The binder covers a patch of the transcriptional regulator MraZ where helices and a connecting loop meet a few strands, presenting hydrophobic side chains with polar ones around them. The starting design is an 87-residue minibinder of three helices: the second lies across this patch, the first meets the loop, and the third lies near the target's C-terminal stretch.

Target sequence: MFLGTYTPRLDEKSRLILPAKFREELAEGLVLTRGQERCIYVFSAREFERVHEQMRSAPLSSRQARDYIRVFLSGASDEVPDKQGRVTVPAPLRQYAGLDRDVTVIGAGTRVEIWDSESWNTYLAEQEAAFSETDEDVLPGVF

Starting binder: SDEVMNDMKGAYEQVKRLKKEGDKEKLQAQIVFFQMYLNYLMEQLNESGDDSEDARHKKRVIPLLQRFLQRELVKVEAEMEEEAAAQ

The two are predicted to dock like this:
């Protein structure tokens, strides 16, 4: 269970120190992937295997879905934190998320997310937009 | 006719089905994957410069499905947390 918000900085080698509360669950290995909203998802190796198994069972048959799965797997970075709990964020993921030196690391339940801090603050400001349950009622008609 | 629209409908229906079946861990993992896939699709649509009506329609539908998935993710994670606390 990952909870809380932390604001570490990337060092000159593009590494960040994982929050101490997150280190035990991630210590045996983790996977960095592209996340929604231009963030980076961090899974424990065990949790990523669960997601990968669900990806195989998804009812997706398009060429785009097959291309995505190939790109997703080839773009995922398998890492092991060092003894200080540092993890390197690969350049493709840093570019995807627009990371600068100031990052925000959040616990999001079963995963961790890495955000550019400015992008995170913008995202939070926009969340004042109304949560609409009518989107669920409309979806069957828009397909 | 459109494979991508069929995939998005399939994702929506799969989430509804998994909610009814009650396997919260499977539901949560499926939602996470669908969120990642929809982000990829939106990036592809934005980078393509495709201004066709089909592309515009997908750009309208994807955010609606993303909001649905996010709401369902919050719900299932809260339920999983409550079950863990009740242990």
């Amino acid at each position: 269970m990952f909870l809380g918000t932390y604001t570490p900085r990337l060092d000159e080698k593009s590494r960040l120190i994982l929050p101490a509360k997150f280190r035990e669950e991630l210590a045996e290995g983790l996977v960095l992937t592209r996340g929604q909203e231009r963030c980076i998802y961090v899974f424990s190796a065990r949790e990523f295997e669960r997601v990968h198994e669900q990806m195989r069972s998804a009812p997706l048959s398009s060429r785009q879905a097959r291309d995505y799965i190939r790109v997703f797997l080839s773009g995922a970075s398998d890492e092991v934190p060092d003894k200080q709990g540092r993890v390197t964020v690969p350049a493709p993921l840093r570019q995807y998320a627009g990371l600068d030196r100031d990052v925000t690391v959040i616990g999001a339940g079963t995963r961790v997310e890495i955000w550019d801090s400015e992008s995170w603050n913008t995202y939070l400001a926009e969340q004042e937009a109304a949560f609409s349950e009518t989107d669920e009622d409309v979806l069957p008609g828009v397909f | 006719s459109d494979e991508v629209m069929n995939d998005m409908k399939g994702a929506y229906e799969q989430v509804k089905r998994l909610k009814k079946e009650g396997d919260k861990e499977k539901l949560q993992a499926q939602i996470v994957f669908f969120q990642m896939y929809l982000n990829y699709l939106m990036e592809q649509l934005n980078e393509s410069g495709d201004d066709s009506e089909d592309a515009r329609h997908k750009k309208r539908v994807i955010p609606l499905l993303q909001r649905f998935l996010q709401r369902e993710l919050v719900k299932v994670e809260a339920e999983m947390e409550e079950e863990a606390a009740a242990q």

All structures and binding outcomes here are computed, not measured. Each variant is made from the working design, meaning the best so far, and compared with it.

Q: Binder Q14, in the first helix, rests against target P59. Is Q14R beneficial, detrimental or neutral?

A: Beneficial, by prediction. The arginine keeps the P59 contact and adds hydrogen bonds to target Q54 and S57. Its length and its hydrogen-donating tip probably let it reach polar groups that glutamine misses. Q14R enters the working design.

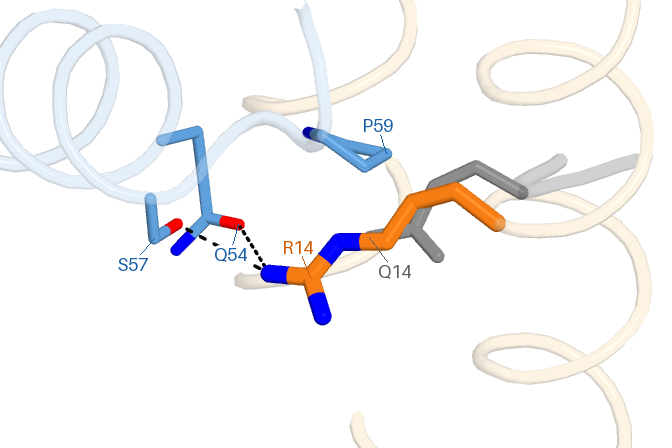
Q14R beside target Q54, S57 and P59, with the old side chain in gray, the new one in orange and target residues in blue. In every panel, a dashed line is a polar contact in that particular model; the text goes by what most predictions agree on, which may be fewer bonds.

Q: Binder D7, in the first helix, lies against target L60 and S62, hydrogen bonding to the S62 side chain and the backbone of S61 and S62. Is binding preserved in the D7V variant?

A: No, predicted binding is greatly reduced. The variant cannot be placed reliably on the target, so its contacts are unknown. Valine's side chain cannot accept hydrogen bonds, which suggests that the aspartate's hold on this loop is an important anchor. D7 stays.

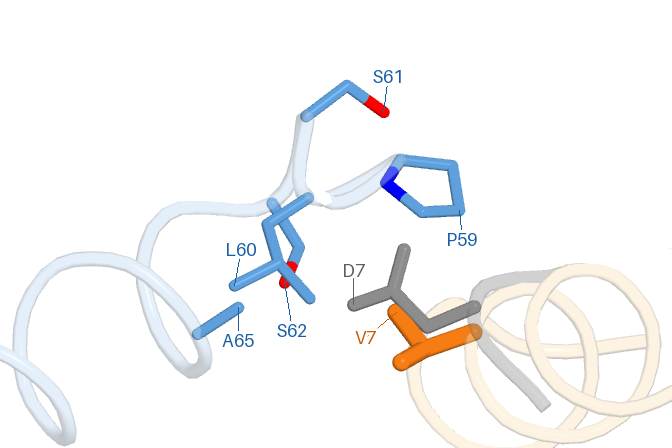
D7V with target P59, L60, S61, S62 and A65.

Q: Binder R67, in the third helix, only grazes target T134 and E136. How would binding shift with R67K?

A: It would likely weaken. Lysine keeps the positive charge and makes similarly faint contact, now with target S132 and T134. Elsewhere, binder F33 loses touch with target I69, while binder K19 gains a salt bridge to target E136. These mixed shifts do not clearly explain the loss. R67 is retained.

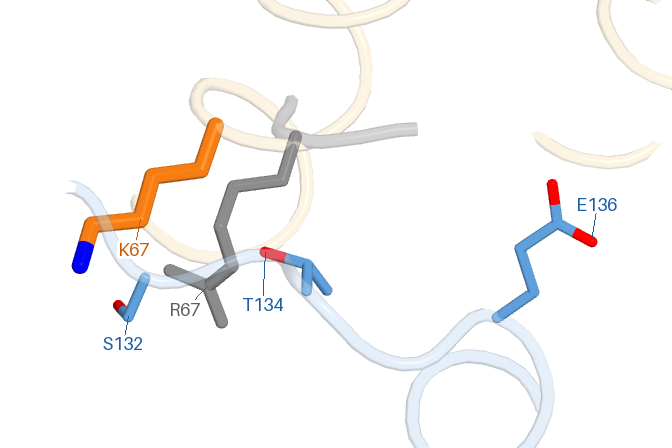
R67K with target S132, T134 and E136.

Q: In the binder's second helix, Q35 brushes target Q36, and N39 sits against that same residue. Is a variant with both Q35E and N39G a stronger binder than the working design?

A: Yes, it is predicted to be stronger. The backbone of E35 hydrogen bonds to target Q36, G39 hardly meets it, and binder V32 gains contact with target V51. Removing a side chain may let the helix settle more comfortably, but neither change is tested alone here. Both are carried forward.

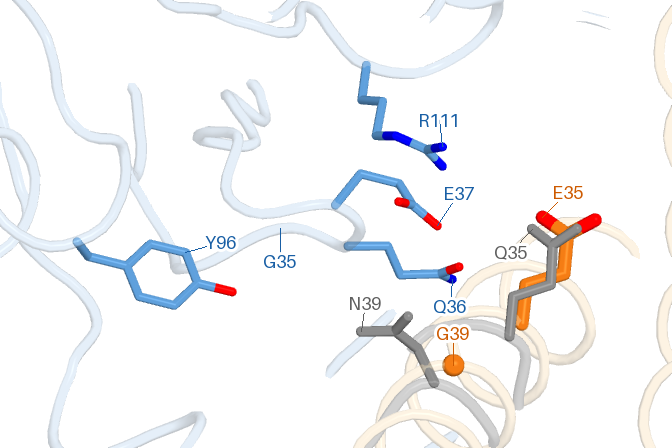
Q35E and N39G with target G35, Q36, E37, Y96 and R111.

Q: Binder F33, in the second helix, nestles among target M55, A58, L60, Y68 and I69, while binder E72, in the third, has no lasting contact. Claim: F33I with E72Y makes a better binder. Agree or disagree?

A: Disagree; modelled binding is far worse. I33 touches target V51, Q54 and M55 but misses the rest of the hydrophobic pocket, and Y72 finds no steady partner either. A shorter, branched side chain failing to fill the ring's place is the likeliest cause, though E72Y may contribute. Neither change is kept.

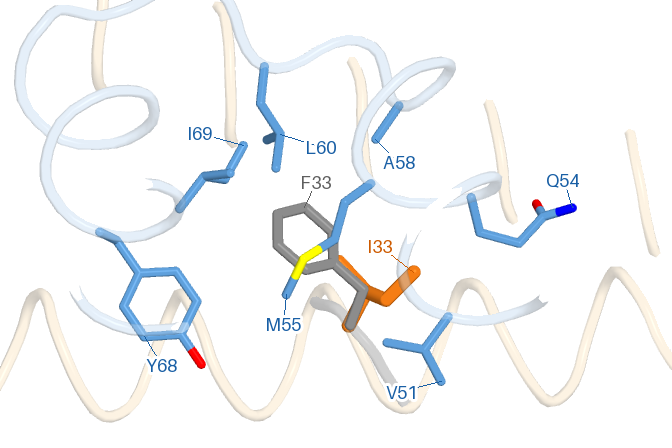
F33I with target V51, Q54, M55, A58, L60, Y68 and I69.

Q: Binder F68, in the third helix, leans on target L139. Does F68H improve or worsen binding?

A: It worsens predicted binding. Histidine still meets L139, also touches target E136, and hydrogen bonds through its backbone to target D135. Despite these additions, its more polar ring may be a poorer partner for leucine. The working design keeps F68.

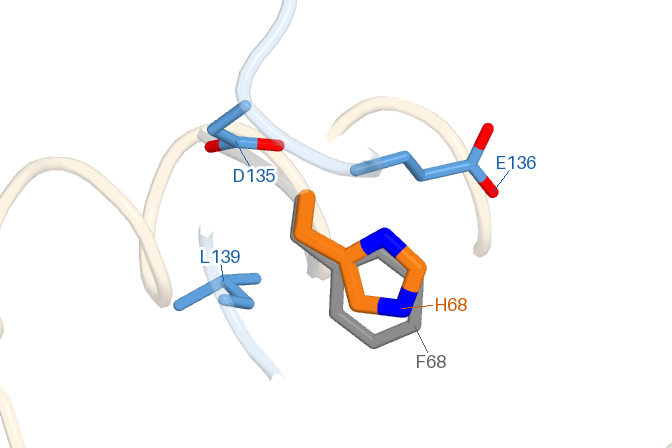
F68H with target D135, E136 and L139.

Q: Binder K19, in the first helix, has no consistent contact with the target. Which label fits K19H: beneficial, detrimental or neutral?

A: Neutral, as computed. Histidine also lacks a steady partner, and although contacts shift elsewhere, this position probably contributes little to the interface. The change is not adopted.

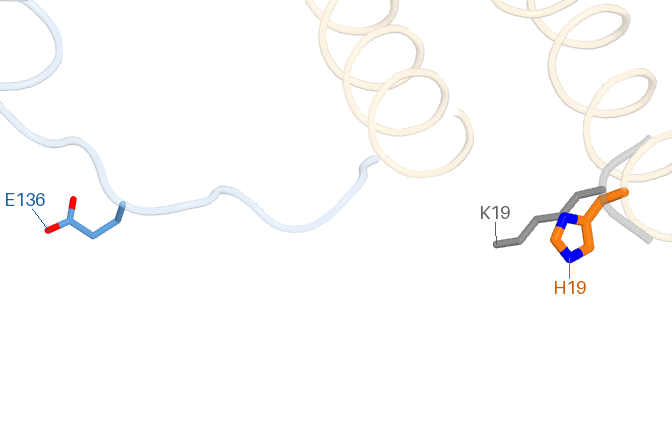
K19H with target E136.

Q: F68L replaces the binder's third-helix ring that rests on target L139. Is binding preserved in this variant?

A: Yes, it is expected to be essentially preserved. Leucine contacts target T134 and E136 as well as L139. Taken with the histidine result, this suggests that hydrophobic character matters more here than an aromatic ring. With no clear gain, F68 remains.

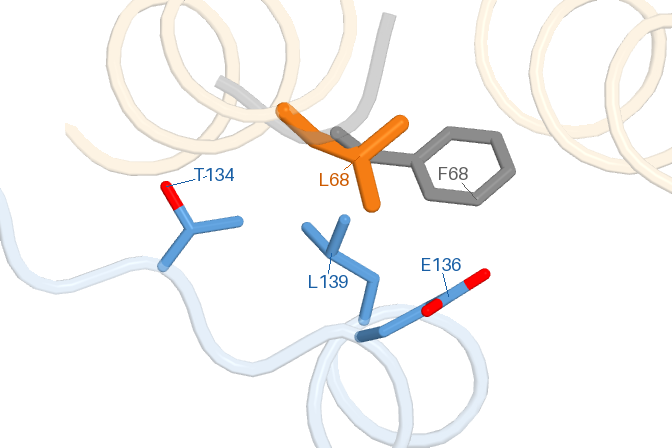
F68L with target T134, E136 and L139.

Q: Binder Q30, in the second helix, lies against target Q54 and hydrogen bonds to its backbone. How would binding shift if the binder took on Q30F?

A: It would probably strengthen. Phenylalanine gives up the hydrogen bond but spans target Q54, A58 and P59, while binder F34 loses its contacts with target A58 and L60. Covering the nonpolar start of the loop with a broad ring plausibly outweighs those losses. Q30F joins the working design.

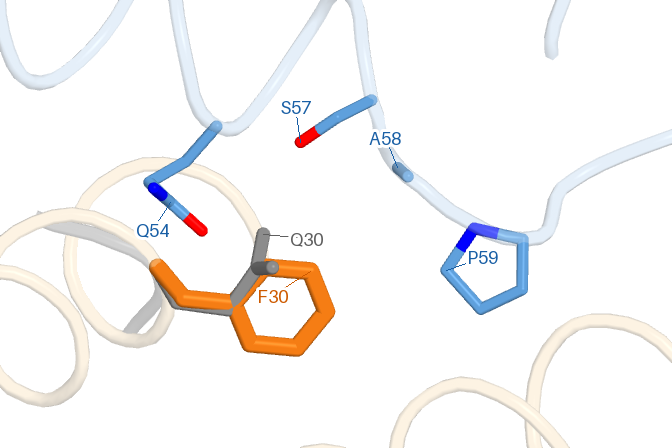
Q30F with target Q54, S57, A58 and P59.

Q: Binder Y37, in the second helix, fits against target L60, Q64, A65 and Y68 and hydrogen bonds to the backbone of A65. Is the Y37F variant a stronger binder than the working design?

A: No, the two are predicted to be equivalent. Phenylalanine loses the hydrogen bond and the Q64 contact but stays against L60, A65 and Y68. The ring therefore seems to matter more than the hydroxyl. Y37 is left in place.

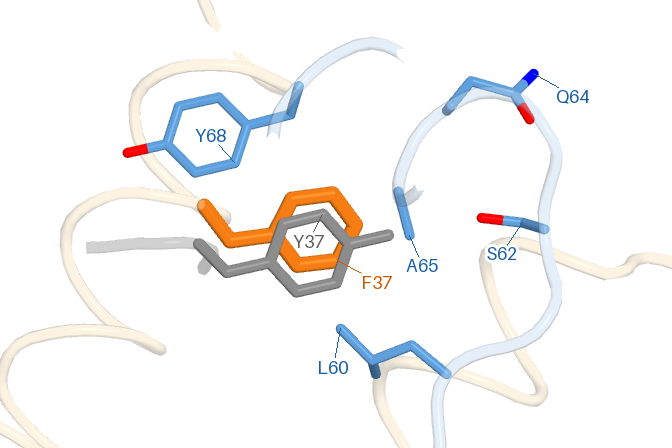
Y37F with target L60, S62, Q64, A65 and Y68.

Q: Binder F30 covers target Q54, A58 and P59, and binder E35 now only skims target Q36. Claim: restoring both second-helix glutamines, with F30Q and E35Q, gives a better binder. Agree or disagree?

A: Disagree; it is computed to bind worse. Q30 regains its hydrogen bond to the backbone of target Q54 but does not reach A58 or P59, and the backbone of Q35 bonds to target Q36. Losing the ring could account for the decline, given the result for Q30F alone, while the effect of E35Q remains unresolved. F30 and E35 stay.

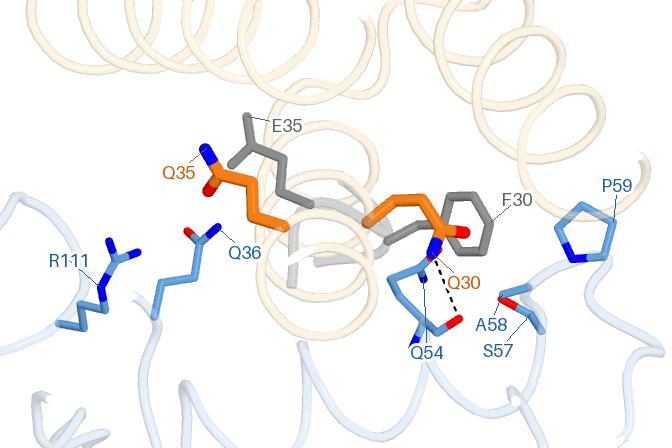
F30Q and E35Q with target Q36, Q54, S57, A58, P59 and R111.

Q: Binder G10, in the first helix, scarcely reaches target P59. Can you tell me whether G10I improves or worsens binding?

A: Neither; the prediction looks neutral. Isoleucine settles against P59, but binder F30 loses contact with target A58 and P59. The two side chains may simply compete for the same surface. G10 is kept.

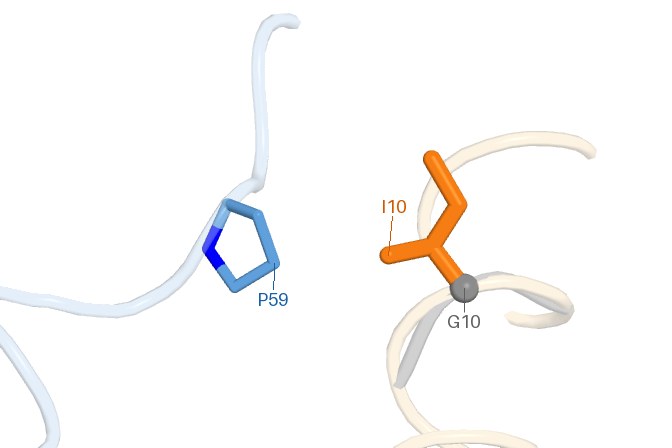
G10I with target P59, the old binder laid onto the new pose.

Q: Binder G39, in the second helix, makes only marginal contact with target Q36. Would you call G39Q beneficial, detrimental or neutral?

A: Detrimental, as modelled. Glutamine lies against Q36 and hydrogen bonds to target E37. However, binder E43 also comes close to E37, bonding to its backbone but bringing negative charges together. That repulsion, or the added bulk, may cost more than the new bonds return, and a preference for little bulk would fit the earlier gain that included N39G. Glycine stays.

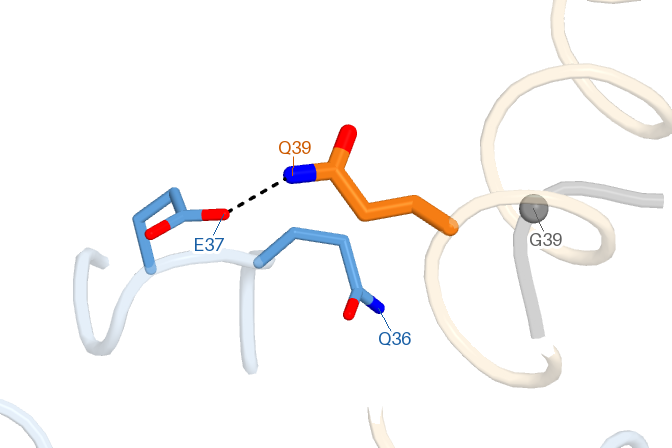
G39Q with target Q36 and E37.

Q: Binder E3, near the start of the first helix, touches target S62. Does the E3Q variant preserve binding?

A: Yes, predicted binding is essentially unchanged. Glutamine keeps the S62 contact and adds a hydrogen bond to target S61. At the rim of the interface, such a bond may do little more than replace one with water. The working design retains E3.

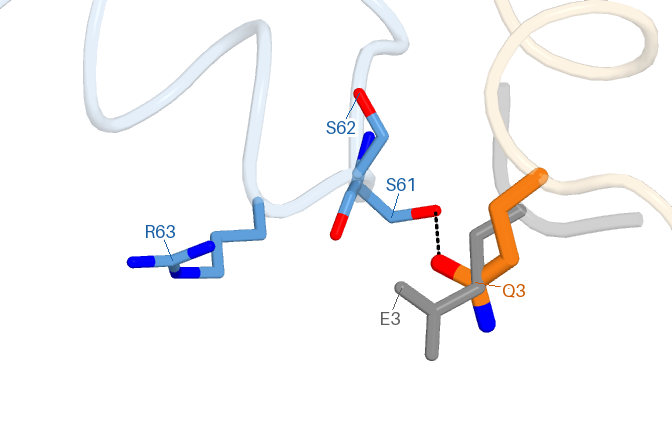
E3Q with target S61, S62 and R63.

Q: In the second helix, binder Y37 contacts target L60, Q64, A65 and Y68 and bonds to the A65 backbone, while binder Y40 rests on target Y68. How would binding shift with Y37F and Y40F together?

A: It would probably not shift. F37 remains against target L60, A65 and Y68, and F40 meets target D67 and Y68. Both hydroxyls appear dispensable as long as the rings are there. Neither change is carried forward.

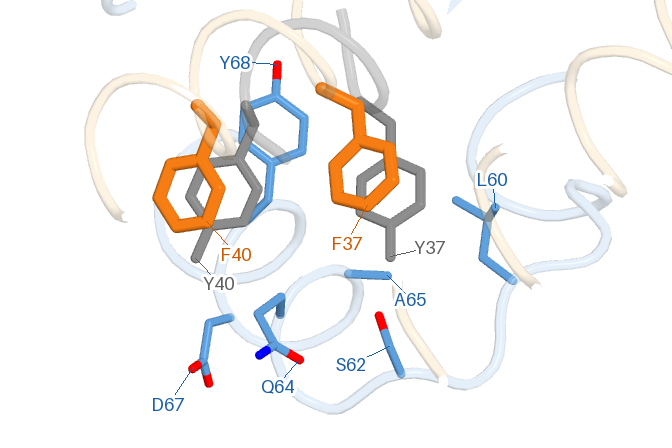
Y37F and Y40F with target L60, S62, Q64, A65, D67 and Y68.

Q: Binder E77, in the third helix, sits against target T110. Is the E77S variant a stronger binder than the working design?

A: No, it is computed to be about equal. The shorter serine only just reaches T110, which suggests that this peripheral contact is worth little. E77 stays.

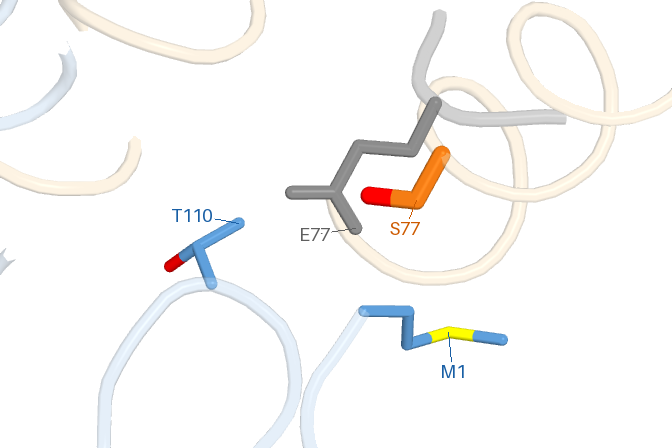
E77S with target M1 and T110.

The best design overall carries Q14R, Q30F, Q35E and N39G. It is predicted to bind far better than the starting design, although its modelled interface is only moderately certain.

Final binder: SDEVMNDMKGAYERVKRLKKEGDKEKLQAFIVFFEMYLGYLMEQLNESGDDSEDARHKKRVIPLLQRFLQRELVKVEAEMEEEAAAQ

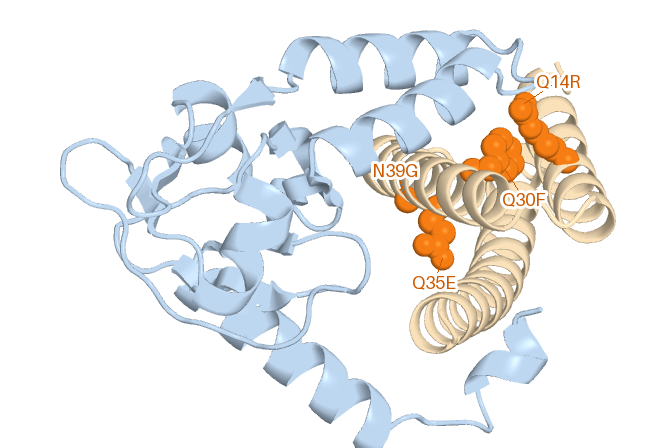
The whole final complex, with the target in pale blue, the binder in pale orange and the side chains that differ from the start as orange spheres.

Q: What does this target want from a binder?

A: The predictions favor a hydrophobic face on the binder's second helix. F33 fills the pocket of target M55, A58, L60 and Y68, and F30 covers target A58 and P59. Rings at binder positions 37 and 40 meet target Y68, with tyrosine and phenylalanine serving about equally. Binder V32 and M36 extend this face toward target F43, though no variant tests them.

On the first helix, the predictions favor polar anchors: aspartate at position 7 for the target loop at S61 and S62, and arginine at 14 for target Q54 and S57. Near target Q36 they prefer glycine at binder position 39, accompanied by a glutamate at 35 whose separate value is unknown. On the third helix they prefer a hydrophobic residue at 68 and, for unclear reasons, arginine over lysine at 67.

The changes most worth avoiding are valine in place of binder D7 and, probably, loss of the F33 ring, followed by glutamine at 39 and histidine at 68. The substitutions tried at binder positions 3, 10, 19 and 77 make little predicted difference, even where they add a contact.